User: How does this minibinder sit on its target, a bacterial superoxide dismutase?

Target: MKFKLPDLAYDKKSFNTFISEEGFNYHYGKHHQTYVNNLNSLVTNTKWEVLCLENIIIDSTKEGEVALFNNAAQHYNHSFFWNSITPNQGSQPSEQLLELIGKSYGTLDNFKQQFTQTATKLFGSGWVWLTLNQNNELELMSLKDADTPIVHGHKPLLTLDVWEHAYYIDHRNARPTFIQEFWNFINWEFVNKNLKQ

Starting design: MERTYETLAELARKFAPEGKKILAKALRRQARAKARLERRLGGRPSTDEEDRALNSRLVEIELEALKALQALRAAQ

A model of the two together, with the target as the first chain:
């Protein structure tokens, strides 16, 4: 079995009203695990078995292997999301990140407002991403379904899952409440690390 | 264990025209499954259950195509 669920770096009970233990059991334990199981089934005894996840995502797009792309990209996106959050409230944007936020959005508060609007306005299910574009500037991407920044040549820094399964158990149809709580749990250490890489 | 592996698209091209017919059928079936869900939605967002069902169906179709192409290869 080539792919597996990544280990969580935190206790599933640590996110207060943002994501409950039940939310994790379904989102991480069932939805993400299903993508991993499907991905393993689709790559077994194929040329894909010898490629890394990012190359599978990029090349499956080029080859038109729709199910392979969806399940590989969703495994990638969910893994990124689990690292994008932390119960540890001690992290802060780096000086480098604050400089880029200032250049693109003026202030941290305006950046938060733009991110929130982008995530709220995404119709249906998908992902909101903070990325570096090809000019090394910050760019927010609203990406539907399984779509992901690496197939568009963007470097991912932070994501929020806005698929219905991400918020419905804990927030029902109140996506804006889920997004508002996300801000208290962003793993800025992970974002800062991604920026430096 | 050493193995020679191909992708779905590589197998389809290698064993054309029969291989391309198998892949084309799979693509049409996947497009039809997506279109049926889209019509049922009528502009509303899909539910979690609807999303899972579509993904499962797309996976099933793609695995069936791979199996058929591998059988075509074995028959050569």
């Amino acid at each position: 079995m080539k792919f597996k669920l990544p280990d969580l770096a935190y206790d599933k009970k640590s996110f207060n009203t943002f994501i409950s233990e039940e939310g994790f059991n379904y989102h991480y334990g069932k939805h993400h695990q299903t993508y991993v199981n499907n991905l393993n089934s689709l790559v077994t005894n194929t040329k894909w078995e010898v490629l890394c996840l990012e190359n599978i995502i990029i090349d499956s797009t080029k080859e038109g292997e729709v199910a392979l792309f969806n399940n590989a990209a969703q495994h990638y996106n969910h893994s990124f999301f689990w690292n994008s959050i932390t119960p540890n409230q001690g992290s802060q944007p780096s000086e480098q990140l604050l400089e880029l936020i200032g250049k693109s959005y003026g202030t941290l508060d305006n950046f938060k407002q733009q991110f929130t609007q982008t995530a709220t306005k995404l119709f249906g299910s998908g992902w909101v991403w903070l990325t570096l574009n090809q000019n090394n500037e910050l760019e927010l991407m609203s990406l539907k379904d399984a779509d992901t920044p690496i197939v568009h040549g963007h470097k991912p820094l932070l994501t929020l899952d806005v698929w219905e399964h991400a918020y419905y158990i804990d927030h029902r149809n109140a996506r804006p409440t889920f997004i508002q709580e996300f801000w208290n749990f962003i793993n800025w250490e992970f974002v800062n690390k991604n920026l430096k890489q | 264990m050493e193995r020679t592996y191909e992708t779905l698209a590589e197998l389809a091209r290698k064993f054309a025209p029969e291989g391309k017919k198998i892949l084309a059928k799979a693509l049409r079936r996947q497009a039809r499954a997506k279109a049926r869900l889209e019509r049922r939605l009528g502009g509303r967002p899909s539910t979690d259950e609807e999303d899972r069902a579509l993904n499962s169906r797309l996976v099933e179709i793609e695995l069936e195509a791979l199996k058929a192409l591998q059988a075509l290869r074995a028959a050569q």

Expert: The binder's third helix runs along the target's helices, reaching target H31, N38, L42 and N71. Its opening loop and first helix meet the target around K47 and E65. All structures and binding effects here come from computer models, not measurements.

User: Tell me plainly whether R52Q helps or harms binding.

Expert: It is predicted to help, and becomes the baseline. In the third helix, both arginine and glutamine rest against target H31. A shorter, neutral side chain may suit that spot, but the contacts do not explain the gain.

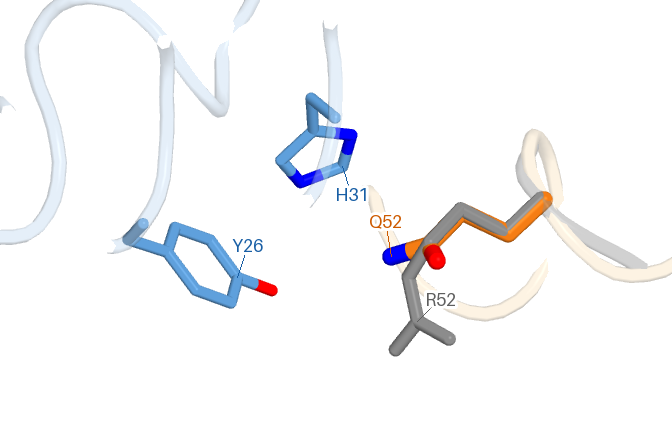
R52Q is shown with the old side chain gray, the new one orange, and target Y26 and H31 blue. Only one of the repeated predictions is pictured each time, with dashes for its possible hydrogen bonds; some don't hold up in repeat predictions, and the text doesn't count them.

User: How does E6F affect the favourability of binding?

Expert: Predicted favourability goes down, so the baseline stays. The opening-loop glutamate only grazes target T46 and K47, while phenylalanine makes a backbone-to-backbone hydrogen bond with that lysine. An added bond leaves the decline unexplained.

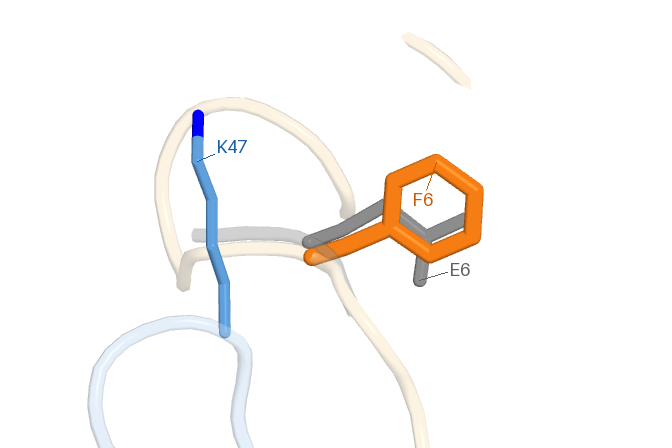
E6F is shown beside target K47.

User: Is T47R a gain-of-affinity mutation?

Expert: Yes, predicted affinity improves, and it joins the baseline. The binder's loop threonine hardly reaches target E164, whereas the longer, positive arginine forms a salt bridge with it. That pairing may contribute, though it need not be essential.

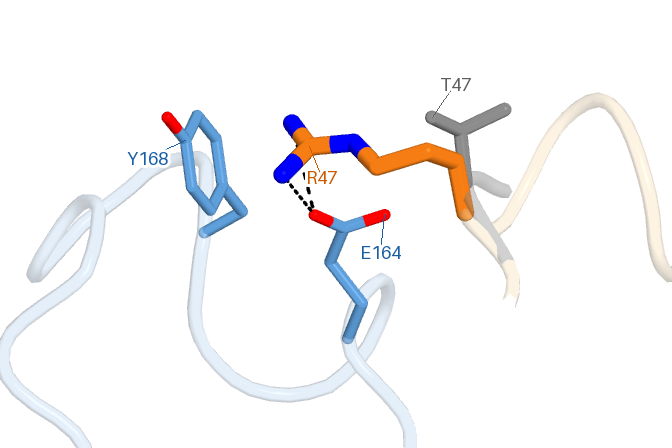
T47R is shown with target E164 and Y168.

User: How does L66E compare with the baseline in affinity?

Expert: It falls far short in the prediction. The third-helix leucine lies against target T46, but glutamate finds no lasting partner. Binder R3 gains hydrogen bonds to the target backbone, yet binder D48 loses its bonds to target E164 and H165, and binder E62 leaves target L42. A charge probably fits poorly where leucine offers nonpolar packing.

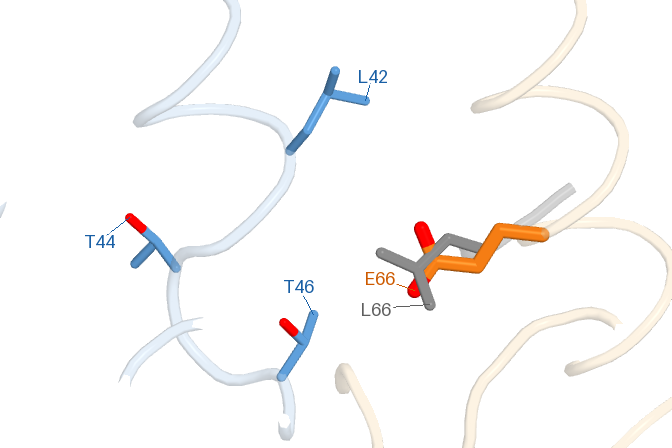
L66E is shown with target L42, T44 and T46.

User: By your best estimate, does L8F/N55Y strengthen, weaken or preserve binding?

Expert: It weakens it greatly, by this estimate. In the baseline, first-helix L8 touches target E65 and hydrogen-bonds to it through the backbone, while third-helix N55 hydrogen-bonds to target N71. The variant cannot be placed reliably on the target. The rings may crowd the interface, but neither mutation can be singled out.

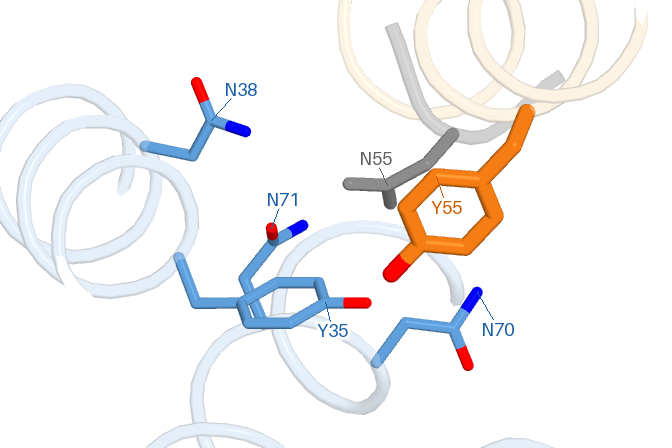
N55Y is overlaid on the earlier design's pose, with target Y35, N38, N70 and N71.

User: Does Y5L/E6F help or harm?

Expert: It helps predicted binding, and both mutations enter the baseline. In the opening loop, leucine keeps tyrosine's packing against target N45 and T46 but drops the hydrogen bond to that asparagine. Binder F6 again bonds backbone to backbone with target K47. Since E6F alone is unfavourable on an earlier baseline, the benefit may come from leucine or from the combination.

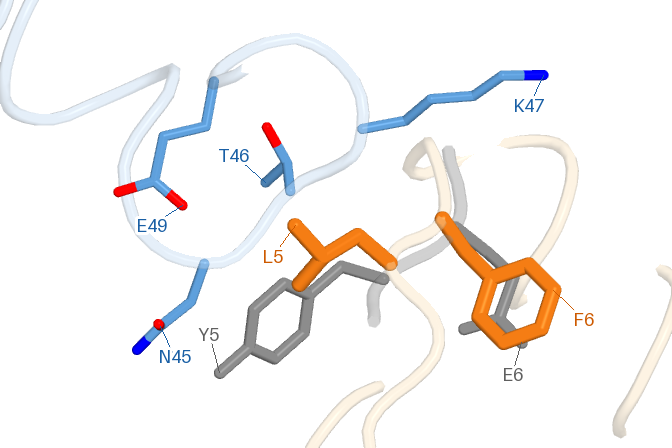
Y5L/E6F is shown with target N45, T46, K47 and E49.

User: What does T7V do to the favourability of binding?

Expert: Computed favourability drops sharply. The binder's loop threonine nestles against target K47 and W48, and with valine no dependable arrangement emerges. Valine is about the same size but has a methyl in place of the hydroxyl, which suggests that the polar group matters.

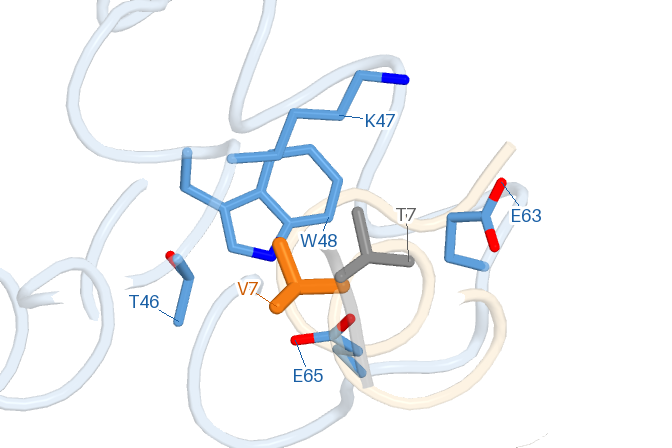
T7V is overlaid on the earlier design's pose, with target T46, K47, W48, E63 and E65.

User: Does F6Y gain affinity?

Expert: No, predicted affinity is about unchanged, so phenylalanine stays. Both loop residues make the same backbone hydrogen bond with target K47, and tyrosine's extra hydroxyl appears to add little.

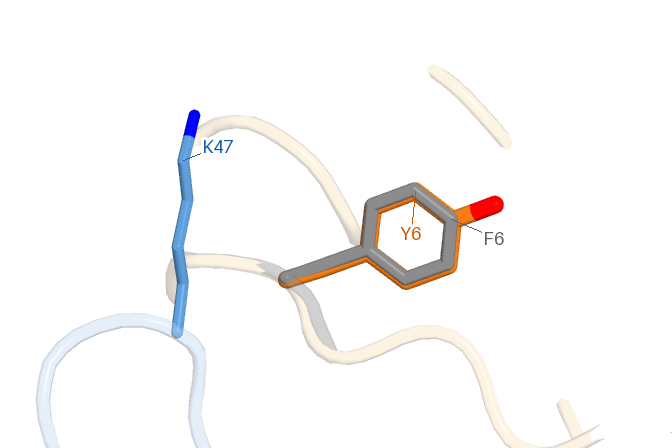
F6Y is shown beside target K47.

User: How does N55F/L58N measure up against the baseline?

Expert: It is predicted to fall far below it, with no trustworthy bound position. Both sites are in the third helix. Phenylalanine cannot reproduce the asparagine side chain's hydrogen bonding with target N71, while the original L58 only brushes target V66, A67 and N70. Losing the bond is a plausible cause, but the two mutations are not separated here.

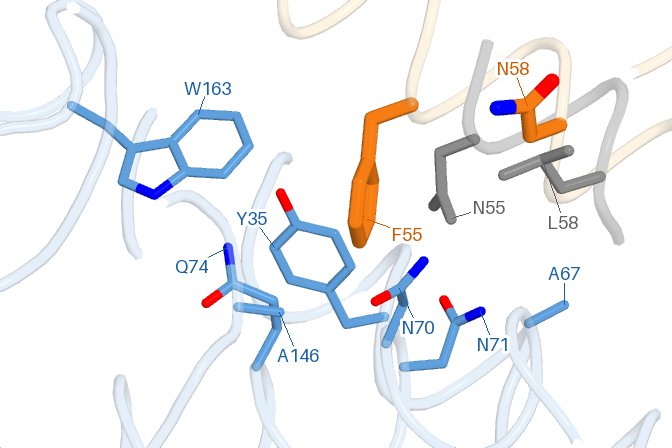
N55F/L58N is shown with target Y35, A67, N70, N71, Q74, A146 and W163.

User: Would you expect T7V/Q70E to strengthen, weaken or preserve binding?

Expert: I expect much weaker binding. In the baseline, binder T7 lies against target K47 and W48, and third-helix Q70 hydrogen-bonds to the backbone of target N45. The variant's placement is too uncertain to read contacts from. T7V is already very damaging alone, so the effect of Q70E is unknown.

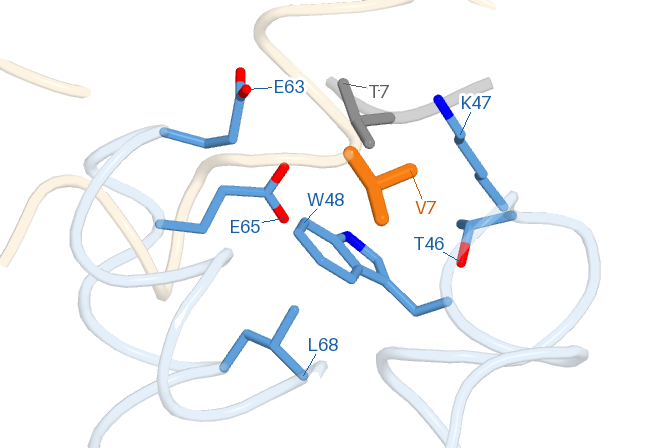
T7V is overlaid on the earlier design's pose, with target T46, K47, W48, E63, E65 and L68.

User: Plainly, is E62Y helpful or harmful?

Expert: Very harmful, in the model. This third-helix glutamate fits against target L42, E65 and A67, and hydrogen-bonds to the backbone of target V66, A67 and L68. Tyrosine keeps the L42 contact and bonds to target E65, but gives up those backbone bonds. Elsewhere, binder L8 loses its packing with target E65, and binder D48 gains packing with target E164. The carboxylate probably caps the start of a target helix, which seems to outweigh the nearby negative charge.

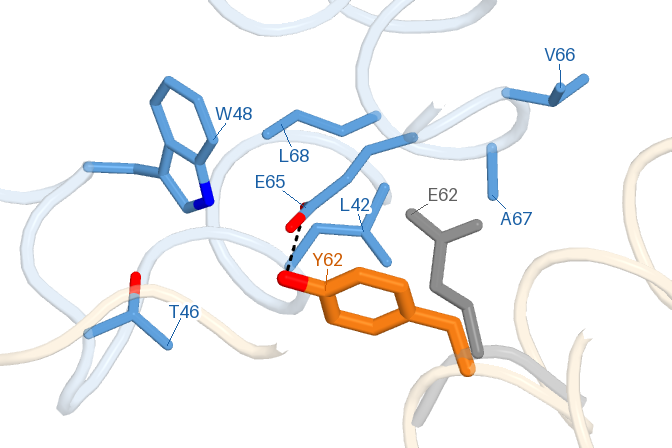
E62Y is shown with target L42, T46, W48, E65, V66, A67 and L68.

User: How is binding favourability affected by R47M?

Expert: It goes down steeply in the prediction. Uncharged methionine loses the loop's salt bridge and only skims target E164. The binder also shifts: its D48 loses a backbone hydrogen bond to target E164, and its Q52 comes away from target H31. That wider disturbance may matter more than the missing charge.

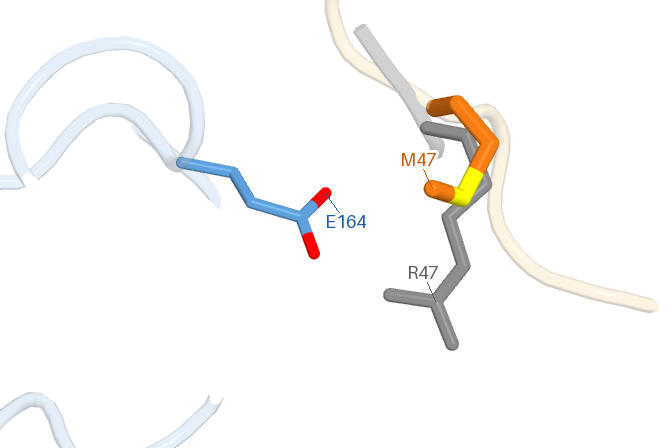
R47M is shown beside target E164.

User: Is N55S an affinity gain?

Expert: No, it greatly reduces predicted affinity and leaves no convincing bound arrangement. Serine is polar too, but may be too short to reach target N71 from the third helix. This single mutation points to a need for asparagine's particular reach and bonding, consistent with both variants that put a ring there.

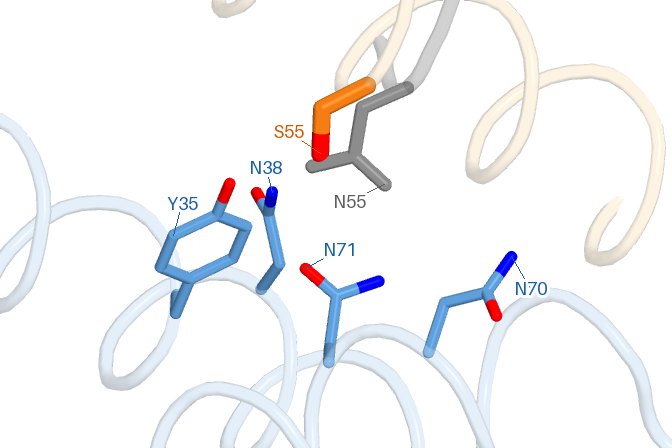
N55S is shown with target Y35, N38, N70 and N71.

User: How does R47T compare with the baseline?

Expert: It matches it closely in predicted affinity, and arginine stays. Restoring threonine trades the salt bridge with target E164 for a faint contact, so the bridge appears dispensable in this baseline. The contacts do not explain why arginine beats threonine earlier but only ties here.

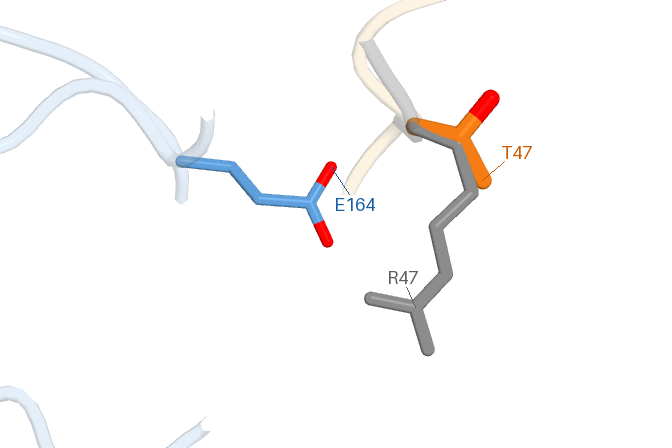
R47T is shown beside target E164.

User: What is your estimate for E62F: stronger, weaker or preserved binding?

Expert: Far weaker, by this estimate, and the binder has no reliable placement. Phenylalanine's side chain cannot make glutamate's hydrogen bonds to the backbone of target V66, A67 and L68. As with tyrosine, removing the charge near target E65 does not seem to compensate.

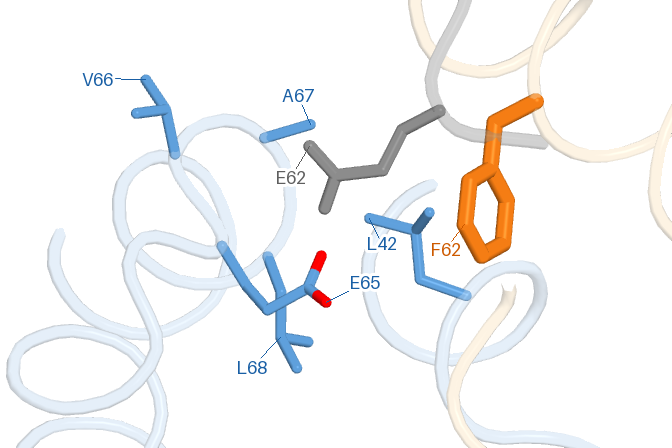
E62F is shown with target L42, E65, V66, A67 and L68.

User: Which design comes out best overall?

Expert: The one carrying Y5L/E6F/T47R/R52Q. It is predicted to bind far better than the start, and its interface is modelled with confidence.

Its sequence: MERTLFTLAELARKFAPEGKKILAKALRRQARAKARLERRLGGRPSRDEEDQALNSRLVEIELEALKALQALRAAQ

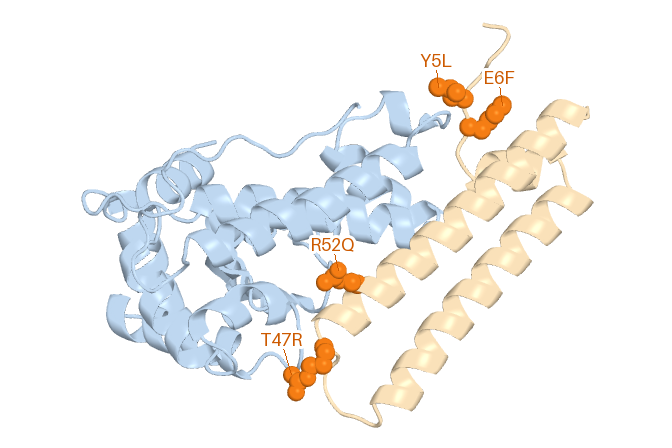
The whole final complex is shown with the target pale blue, the binder pale orange, and side chains that differ from the start as orange spheres.

User: What does this target want from a binder?

Expert: The predictions favor precise polar contacts from the third helix: asparagine at binder position 55 for target N71, and glutamate at 62 for the backbone of target V66 to L68. They also favor leucine at binder position 66 against target T46, and threonine at 7 against target K47 and W48.

Around these anchors, the binder does better with glutamine than arginine at 52, and with leucine at 5 paired with phenylalanine or tyrosine at 6. Its position 47 takes arginine, although threonine does about as well in the final setting.

The predictions argue against rings at binder position 62, serine at 55, valine at 7, glutamate at 66 and methionine at 47. Rings at 55 also look risky, though they appear only alongside other mutations.